Scientist: Which surface of the target does the binder cover?

Colleague: A patch of strands and the neighbouring helices on a PqqD family protein from unclassified Bacteroidota. The binder is a nanobody, with CDR2 against the strands and CDR3 running along a strand edge to the helices. There are no binding measurements here: every structure and outcome is a computed prediction.

Scientist: The target sequence is: MDKKYVRKKELLSSRMDNEIVMMHPESGKYFALNPVASRIWDLLETPHNLNELIEKLLKEFDVSEETCCKEVSAFLKEMSEKKLVVISEQG

The starting nanobody, numbered sequentially rather than by an antibody scheme, is: QVQLQESGGGLVQAGGSLRLSCAASGRTYRINLMGWFRQAPGKEREFVAAVFWRSGSTYNADSVKGRFTISRDNAKNTVSLQMNSLKPEDTAVYYCAASSKMFTDLDNFQYWGQGTQVTVSS

Predicted complex (target, then binder):
């Protein structure tokens, strides 16, 4: 997977332990991120491809590679559809 | 895979209190977030409060902040909503909701209860 993902920089958010609640800047709707999603959000402050994300998450969370790949891919797709994550030109 | 059942609704005088409860069953170990929503007649369903299942951290809508408290009991697989200082505008059907997703729209949870009526009389 050569394309790289990066998150939008400035969103209104509240952090609660290892979770995040954030507001979509255009719609004003709220979203909640569990601990794995919150970690991906933090990593995407800088561009990462899918493999880089999976490698880091497998070191930090007790999850199979197959499950991690499936769930992270679905998360990135949903975040891209909501325009909270974009494809970096490095990819 | 998750079933939700609300209880505790009813009729109460303005200024009074009620405690709603929601029992979760099925594959509850996957739950990341539980919450309460309400829908008054002629209005859109609105978010009330949520609790992160594992940490216990909570988030309340501004309209109920300071009056309603969400809490969870992992041993009983329940979430509760303590509603104090009730007003007639709190009259609504209250829904329990749950999500096992990494990312949850607060308008679009995966699992929903049937709802319990709360009526606040003046």
């Amino acid at each position: 997977m050569d394309k790289k993902y990066v998150r939008k920089k400035e969103l209104l958010s509240s952090r609660m332990d290892n979770e995040i609640v954030m507001m979509h800047p255009e719609s004003g709707k709220y979203f909640a991120l569990n601990p794995v999603a919150s970690r991906i959000w933090d990593l995407l402050e800088t561009p990462h491809n899918l493999n880089e994300l999976i490698e880091k998450l497998l070191k930090e969370f007790d999850v199979s590679e197959e499950t991690c790949c499936k769930e992270v891919s679905a998360f990135l797709k949903e975040m891209s559809e909501k325009k909270l994550v974009v494809i970096s030109e490095q990819g | 895979q998750v079933q939700l059942q609300e209880s505790g609704g009813g009729l109460v005088q303005a200024g009074g209190s009620l405690r709603l409860s929601c029992a979760a069953s099925g594959r509850t170990y996957r739950i990341n977030l539980m919450g309460w929503f309400r829908q008054a007649p002629g209005k859109e369903r609105e978010f009330v409060a949520a609790v992160f299942w594992r940490s216990g951290s909570t988030y309340n809508a501004d309209s109920v902040k300071g009056r309603f408290t969400i809490s969870r009991d992992n041993a009983k697989n329940t979430v509760s909503l303590q509603m104090n200082s009730l007003k007639p505008e709190d009259t609504a059907v209250y829904y329990c909701a749950a999500s096992s997703k990494m990312f949850t729209d607060l308008d679009n949870f995966q699992y929903w209860g049937q709802g319990t009526q709360v009526t606040v009389s003046s």

We compare each design with the reference, the best so far. Consider S57->H with T104->A in the binder. Does that raise, lower or preserve binding?

Colleague: It lowers it, in the prediction. In CDR2, S57 rests against target M16, and histidine adds hydrogen bonds to that residue's backbone and to target D17 and E19. In CDR3, alanine keeps T104's backbone bond to target A32, but binder D105 loses contact with target F31. The new bonds bring no net gain, and either substitution could be responsible.

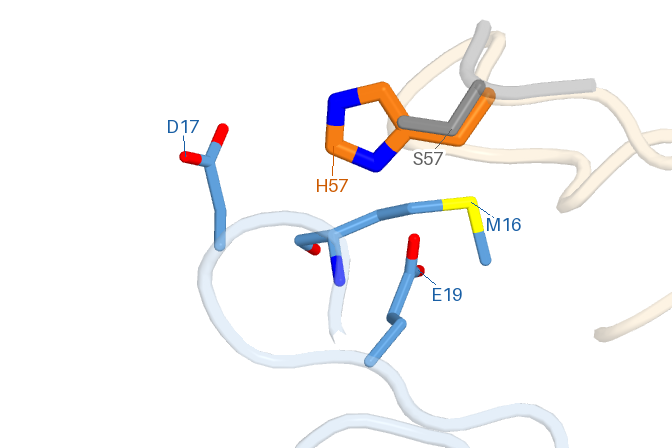
S57->H near target M16, D17 and E19, with the old side chain gray, the new one orange and target residues blue. These views use one predicted model apiece and draw its polar contacts as dashes; the text counts only contacts that most of the models share.

Scientist: If the reference acquires F52->I, which way does binding move?

Colleague: Downward, the model says. The F52 ring in CDR2 lies against target M16, E19, V21 and A32. Isoleucine reaches only E19, and binder Y59 loses target Y30. A smaller, branched side chain apparently cannot cover this largely nonpolar patch as a flat ring does.

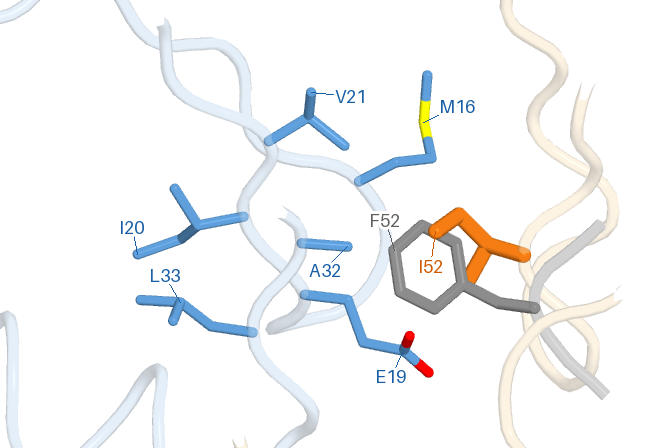
F52->I beside target M16, E19, V21 and A32.

Scientist: With F52->K and L106->Y, is binding tightened or loosened?

Colleague: Greatly loosened, by prediction, and the binder finds no reliable placement. Lysine brings a charge to the patch F52 covered. Tyrosine enlarges CDR3's L106, which sits against target Y30 and pairs with its backbone. Either could be disruptive.

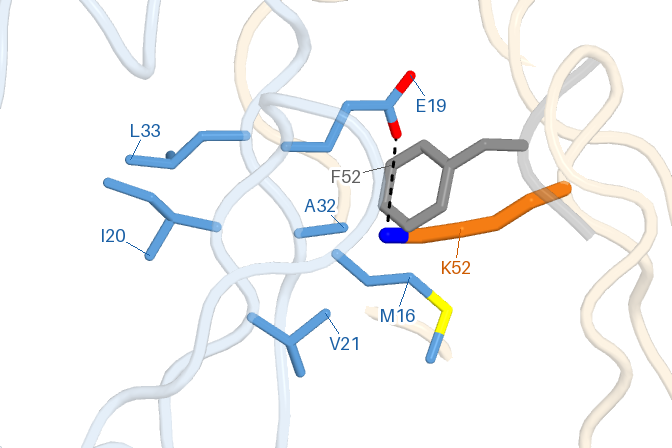
F52->K near target M16, E19, V21 and A32.

Scientist: Take F52->W with T104->D. Does binding rise, fall or hold?

Colleague: Predicted binding falls sharply, leaving no trustworthy arrangement to inspect. Tryptophan is aromatic but may be too bulky here, while aspartate puts a charge where CDR3 pairs with target A32. I can't separate their effects.

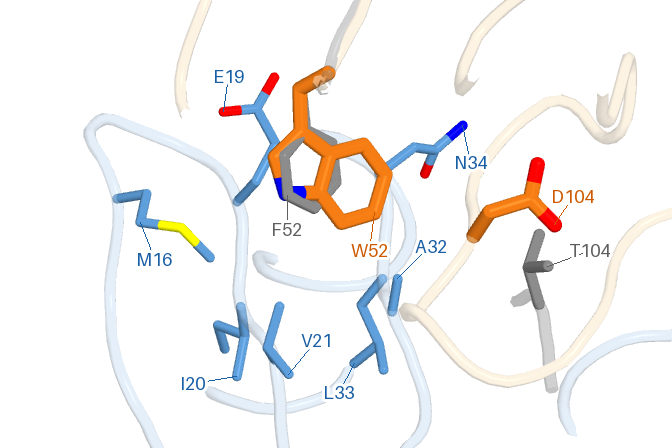
F52->W and T104->D laid onto the earlier design's pose, near target M16, V21, A32 and N34.

Scientist: Suppose the reference gets N32->T and D105->H. Where does binding go?

Colleague: Far downward, computationally, and the binder's position becomes uncertain. N32 in CDR1 only grazes target N34, whereas D105 in CDR3 touches target F31 and forms a salt bridge with K82. Removing that negative charge is a plausible cause, though the threonine may contribute.

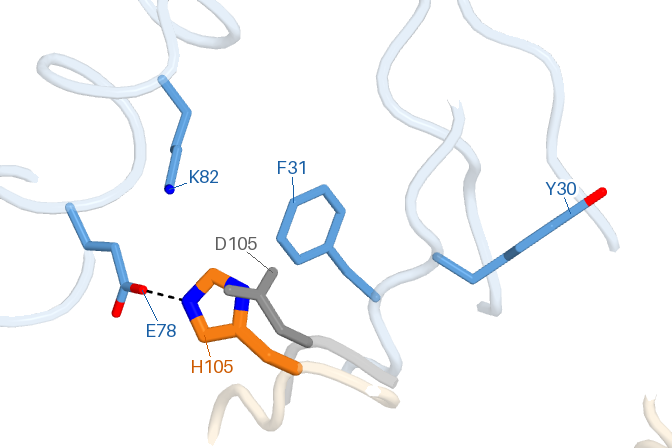
D105->H near target F31, E78 and K82.

Scientist: Do S55->I and F103->G tighten or loosen it?

Colleague: They are predicted to loosen it greatly, with no dependable model of the complex. Isoleucine cannot make the hydrogen bond from CDR2's S55 to target E19. Glycine removes a CDR3 ring nestled among target F31, L33, F75, E78, M79 and K82, and may also make the loop floppier. The blame could lie with either.

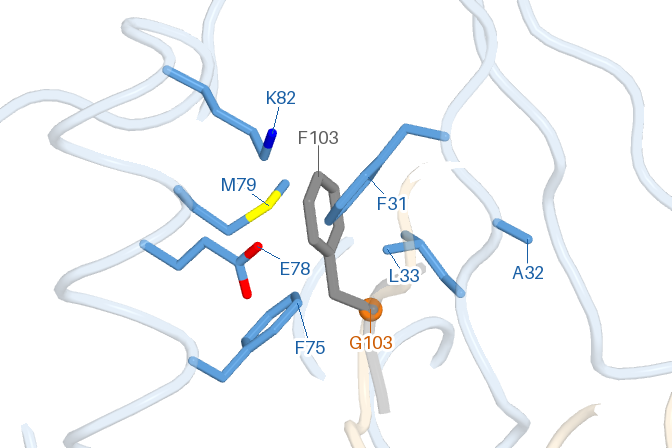
F103->G among target F31, L33, F75, M79 and K82.

Scientist: Consider binder L33->I with S57->K. Is binding raised, lowered or preserved?

Colleague: Lowered, in the model. Like leucine, isoleucine at this CDR1 position just brushes target A32. Lysine keeps serine's contact with target M16 but makes no salt bridge with the nearby acids. Such similar contacts don't explain the drop.

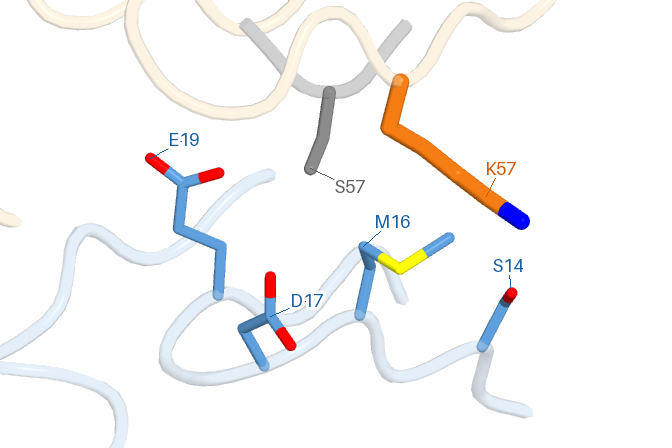
S57->K near target M16, D17 and E19.

Scientist: If the reference acquires N32->E and S57->N, which direction does binding take?

Colleague: Upward, by prediction, so this design becomes the reference. Where asparagine barely reached target N34, glutamate lies against it and forms a hydrogen bond. N57 keeps the contact with target M16 and adds bonds to its backbone and to E19. Both suit their polar partners, but this design can't apportion the credit.

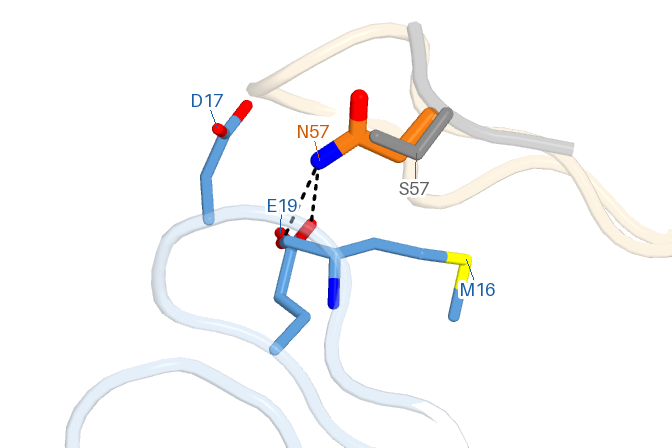
S57->N beside target M16, D17 and E19.

Scientist: With binder L33->F and Y59->F, is binding tighter or looser?

Colleague: Seemingly neither in the prediction, so the reference stands. F33 extends a faint touch on target A32 into packing against target A32, L33 and N34. In CDR2, F59 keeps tyrosine's contacts with target V21 and Y30, suggesting the hydroxyl is dispensable. Binder D105 gains a salt bridge to target K82 while K101 loses one to target E78, so gains and losses may cancel.

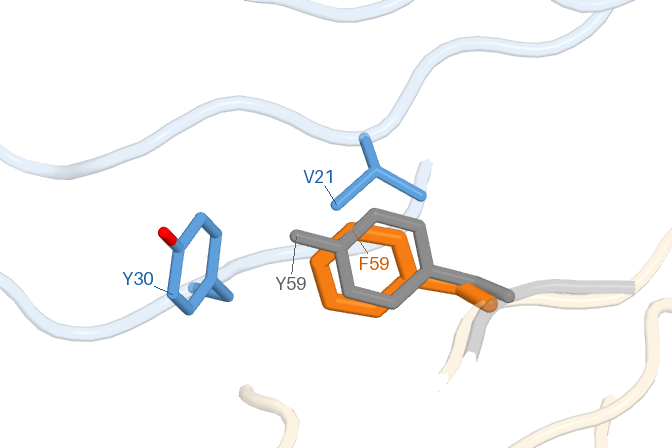
Y59->F beside target V21 and Y30.

Scientist: Now M34->A with F103->A in the binder. Does that raise, lower or preserve binding?

Colleague: It raises predicted binding, and both substitutions join the reference. Position 34 in CDR1 makes no lasting target contact before or after. A103 keeps only target F75 of the ring's many partners. Binder D105 leaves target F31 and bridges to K82, close to the like-charged E78. The contacts don't readily explain the gain. Perhaps the ring crowded the site, or A34 changes how the loops are supported.

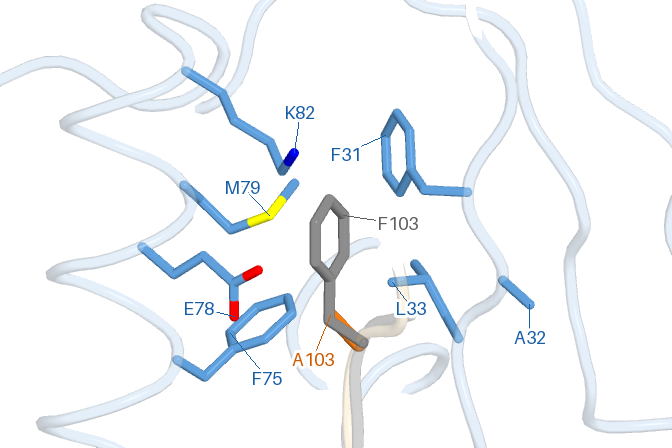
F103->A among target F31, F75, E78, M79 and K82.

Scientist: Suppose that reference takes F52->H and S55->T. Which way does binding move?

Colleague: Steeply downward, as modelled. Histidine keeps target E19 but gives up M16, V21, A32 and L33. Threonine loses serine's hydrogen bond, merely skimming target E19 and P35. A polar ring probably suits this patch poorly, though the lost bond may matter too.

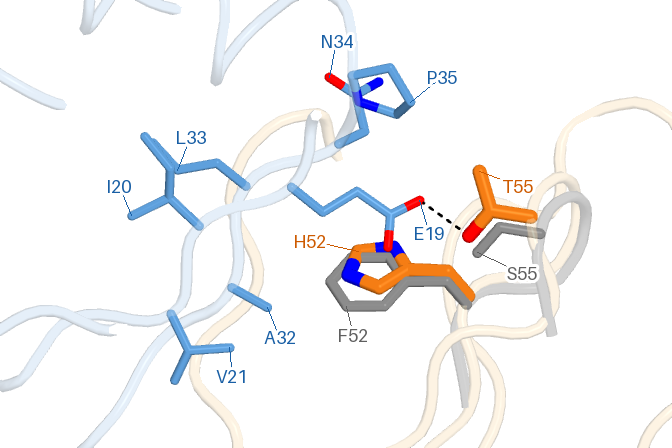
F52->H and S55->T near target E19, V21, A32 and P35.

Scientist: With D105->L alone, is binding tightened or loosened?

Colleague: Much loosened, the prediction says. Leucine packs against target L33, F75, E78 and K82, but the salt bridge to K82 is gone, and binder L106 loses target F31. Greasy contact apparently cannot replace that charge pairing, even though aspartate has E78 for a neighbour. That also fits the earlier design containing histidine here.

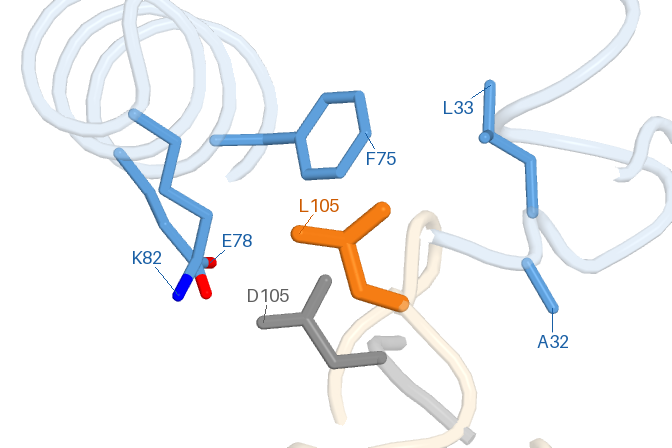
D105->L near target L33, F75, E78 and K82, with the old binder laid onto the new pose.

Scientist: Consider A103->I. Does binding rise, fall or hold?

Colleague: It rises in the model, and isoleucine enters the reference. Alanine touches only target F75, while isoleucine also reaches E78 and M79 on the same helix. As the sole substitution, it earns the credit, probably by filling nonpolar space that alanine leaves open. We have no direct comparison with phenylalanine, since binder position 34 has changed too.

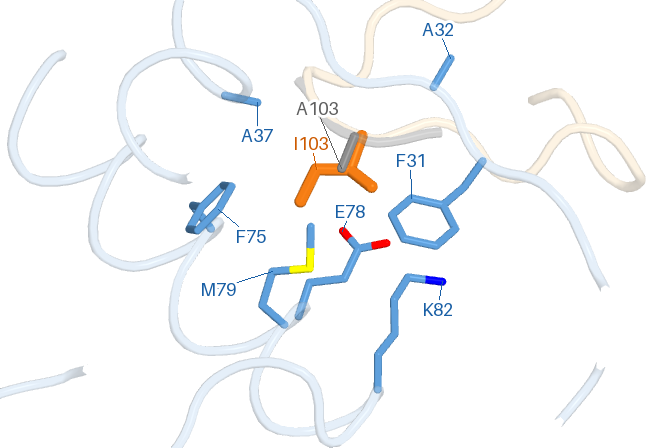
A103->I beside target F75, E78 and M79.

Scientist: If the reference acquires Y59->T, where does binding go?

Colleague: Probably nowhere: the prediction stays about flat, and we keep tyrosine. In this reference Y59 packs only against target V21, and threonine does the same. A modest nonpolar contact seems sufficient, with no need for a ring.

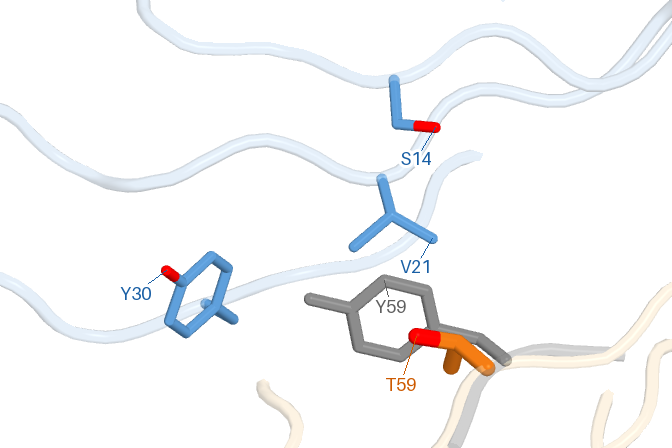
Y59->T near target S14, V21 and Y30.

Scientist: Does binder L33->S tighten or loosen things?

Colleague: It loosens predicted binding greatly. Leucine's slight touch on target A32 disappears, and binder D107 gains packing against target K29. Those small changes hardly explain the loss. I suspect hydrophobic bulk here supports the binding loops, which would fit phenylalanine being tolerated earlier, although the design with isoleucine suggests shape may matter as well.

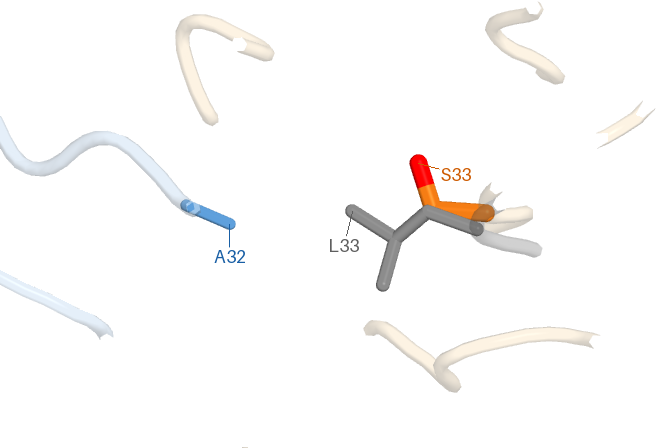
Binder L33->S near target A32.

Scientist: Take F52->M with N57->D. Is binding raised, lowered or preserved?

Colleague: Lowered, according to the model. Methionine leaves the ring's patch for target I20 and N34. Aspartate moves to target I20 too, abandoning asparagine's bonds to D17, E19 and the M16 backbone. Binder S55 loses target E19, while T58 and Y59 pick up target N18 and I20, and binder L33 settles on target A32. CDR2 seems to slide, perhaps from losing the ring, perhaps from repulsion between aspartate and the target's acids.

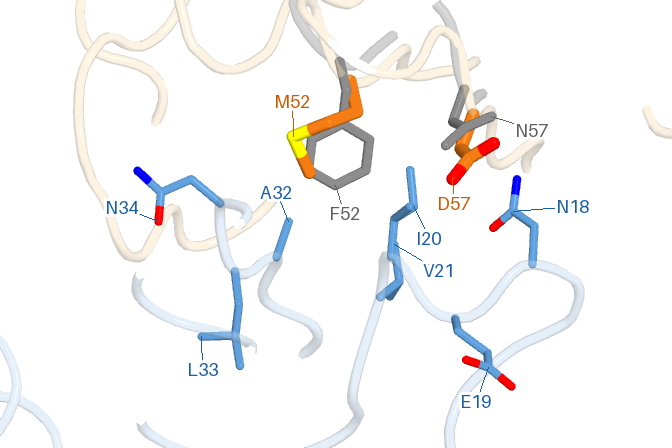
F52->M and N57->D near target N18, E19, I20 and N34.

Scientist: If the reference takes N57->S, which way does binding move?

Colleague: Hardly at all in the prediction, so asparagine stays. Serine keeps the packing on target M16 and loses the hydrogen bonds to its backbone, D17 and E19. Those bonds therefore seem to add little. That hints that binder E32 drove the earlier joint gain, though other positions have changed since.

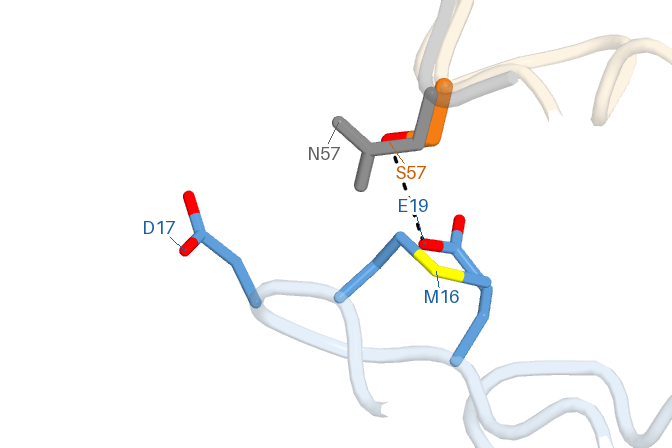
N57->S beside target M16, D17 and E19.

Scientist: Which design is best overall?

Colleague: The one carrying N32->E, M34->A, S57->N and F103->I. It is predicted to bind far better than the start, with a confidently modelled interface. Its sequence is: QVQLQESGGGLVQAGGSLRLSCAASGRTYRIELAGWFRQAPGKEREFVAAVFWRSGNTYNADSVKGRFTISRDNAKNTVSLQMNSLKPEDTAVYYCAASSKMITDLDNFQYWGQGTQVTVSS

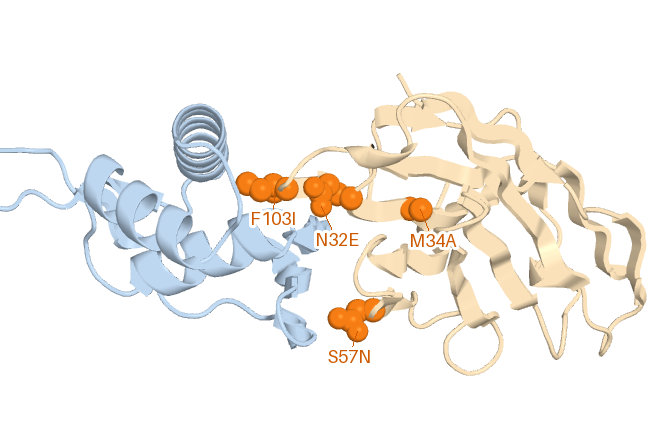
The whole final complex, with the target pale blue, the binder pale orange and side chains that differ from the start as orange spheres.

Scientist: So what does this target want from a binder?

Colleague: The predictions favor a CDR3 that pairs with the target's strand edge, using the backbones of M102, T104 and L106 against target N34, A32 and Y30. They favor hydrophobic side chains toward the helices: M102 against target V36, A37 and F75, and isoleucine rather than alanine at 103. Binder D105 is best kept acidic for target K82. K101 and D107 pair with target E78 and K29, though neither is varied here.

In CDR2, they favor phenylalanine at 52 over target M16, V21 and A32, with S55 bonding to target E19. Position 57 accepts serine or asparagine, and 59 needs little beyond touching target V21. In CDR1, they favor keeping leucine at 33, with glutamate at 32 and alanine at 34 supported only by paired substitutions.

Scientist: And what should I avoid?

Colleague: Replacing binder F52, removing the charge at 105, or putting serine at 33. Designs with histidine, lysine or aspartate at 57 also fare worse, though always alongside another substitution. And don't judge by added contacts alone, because here they often bring no predicted gain.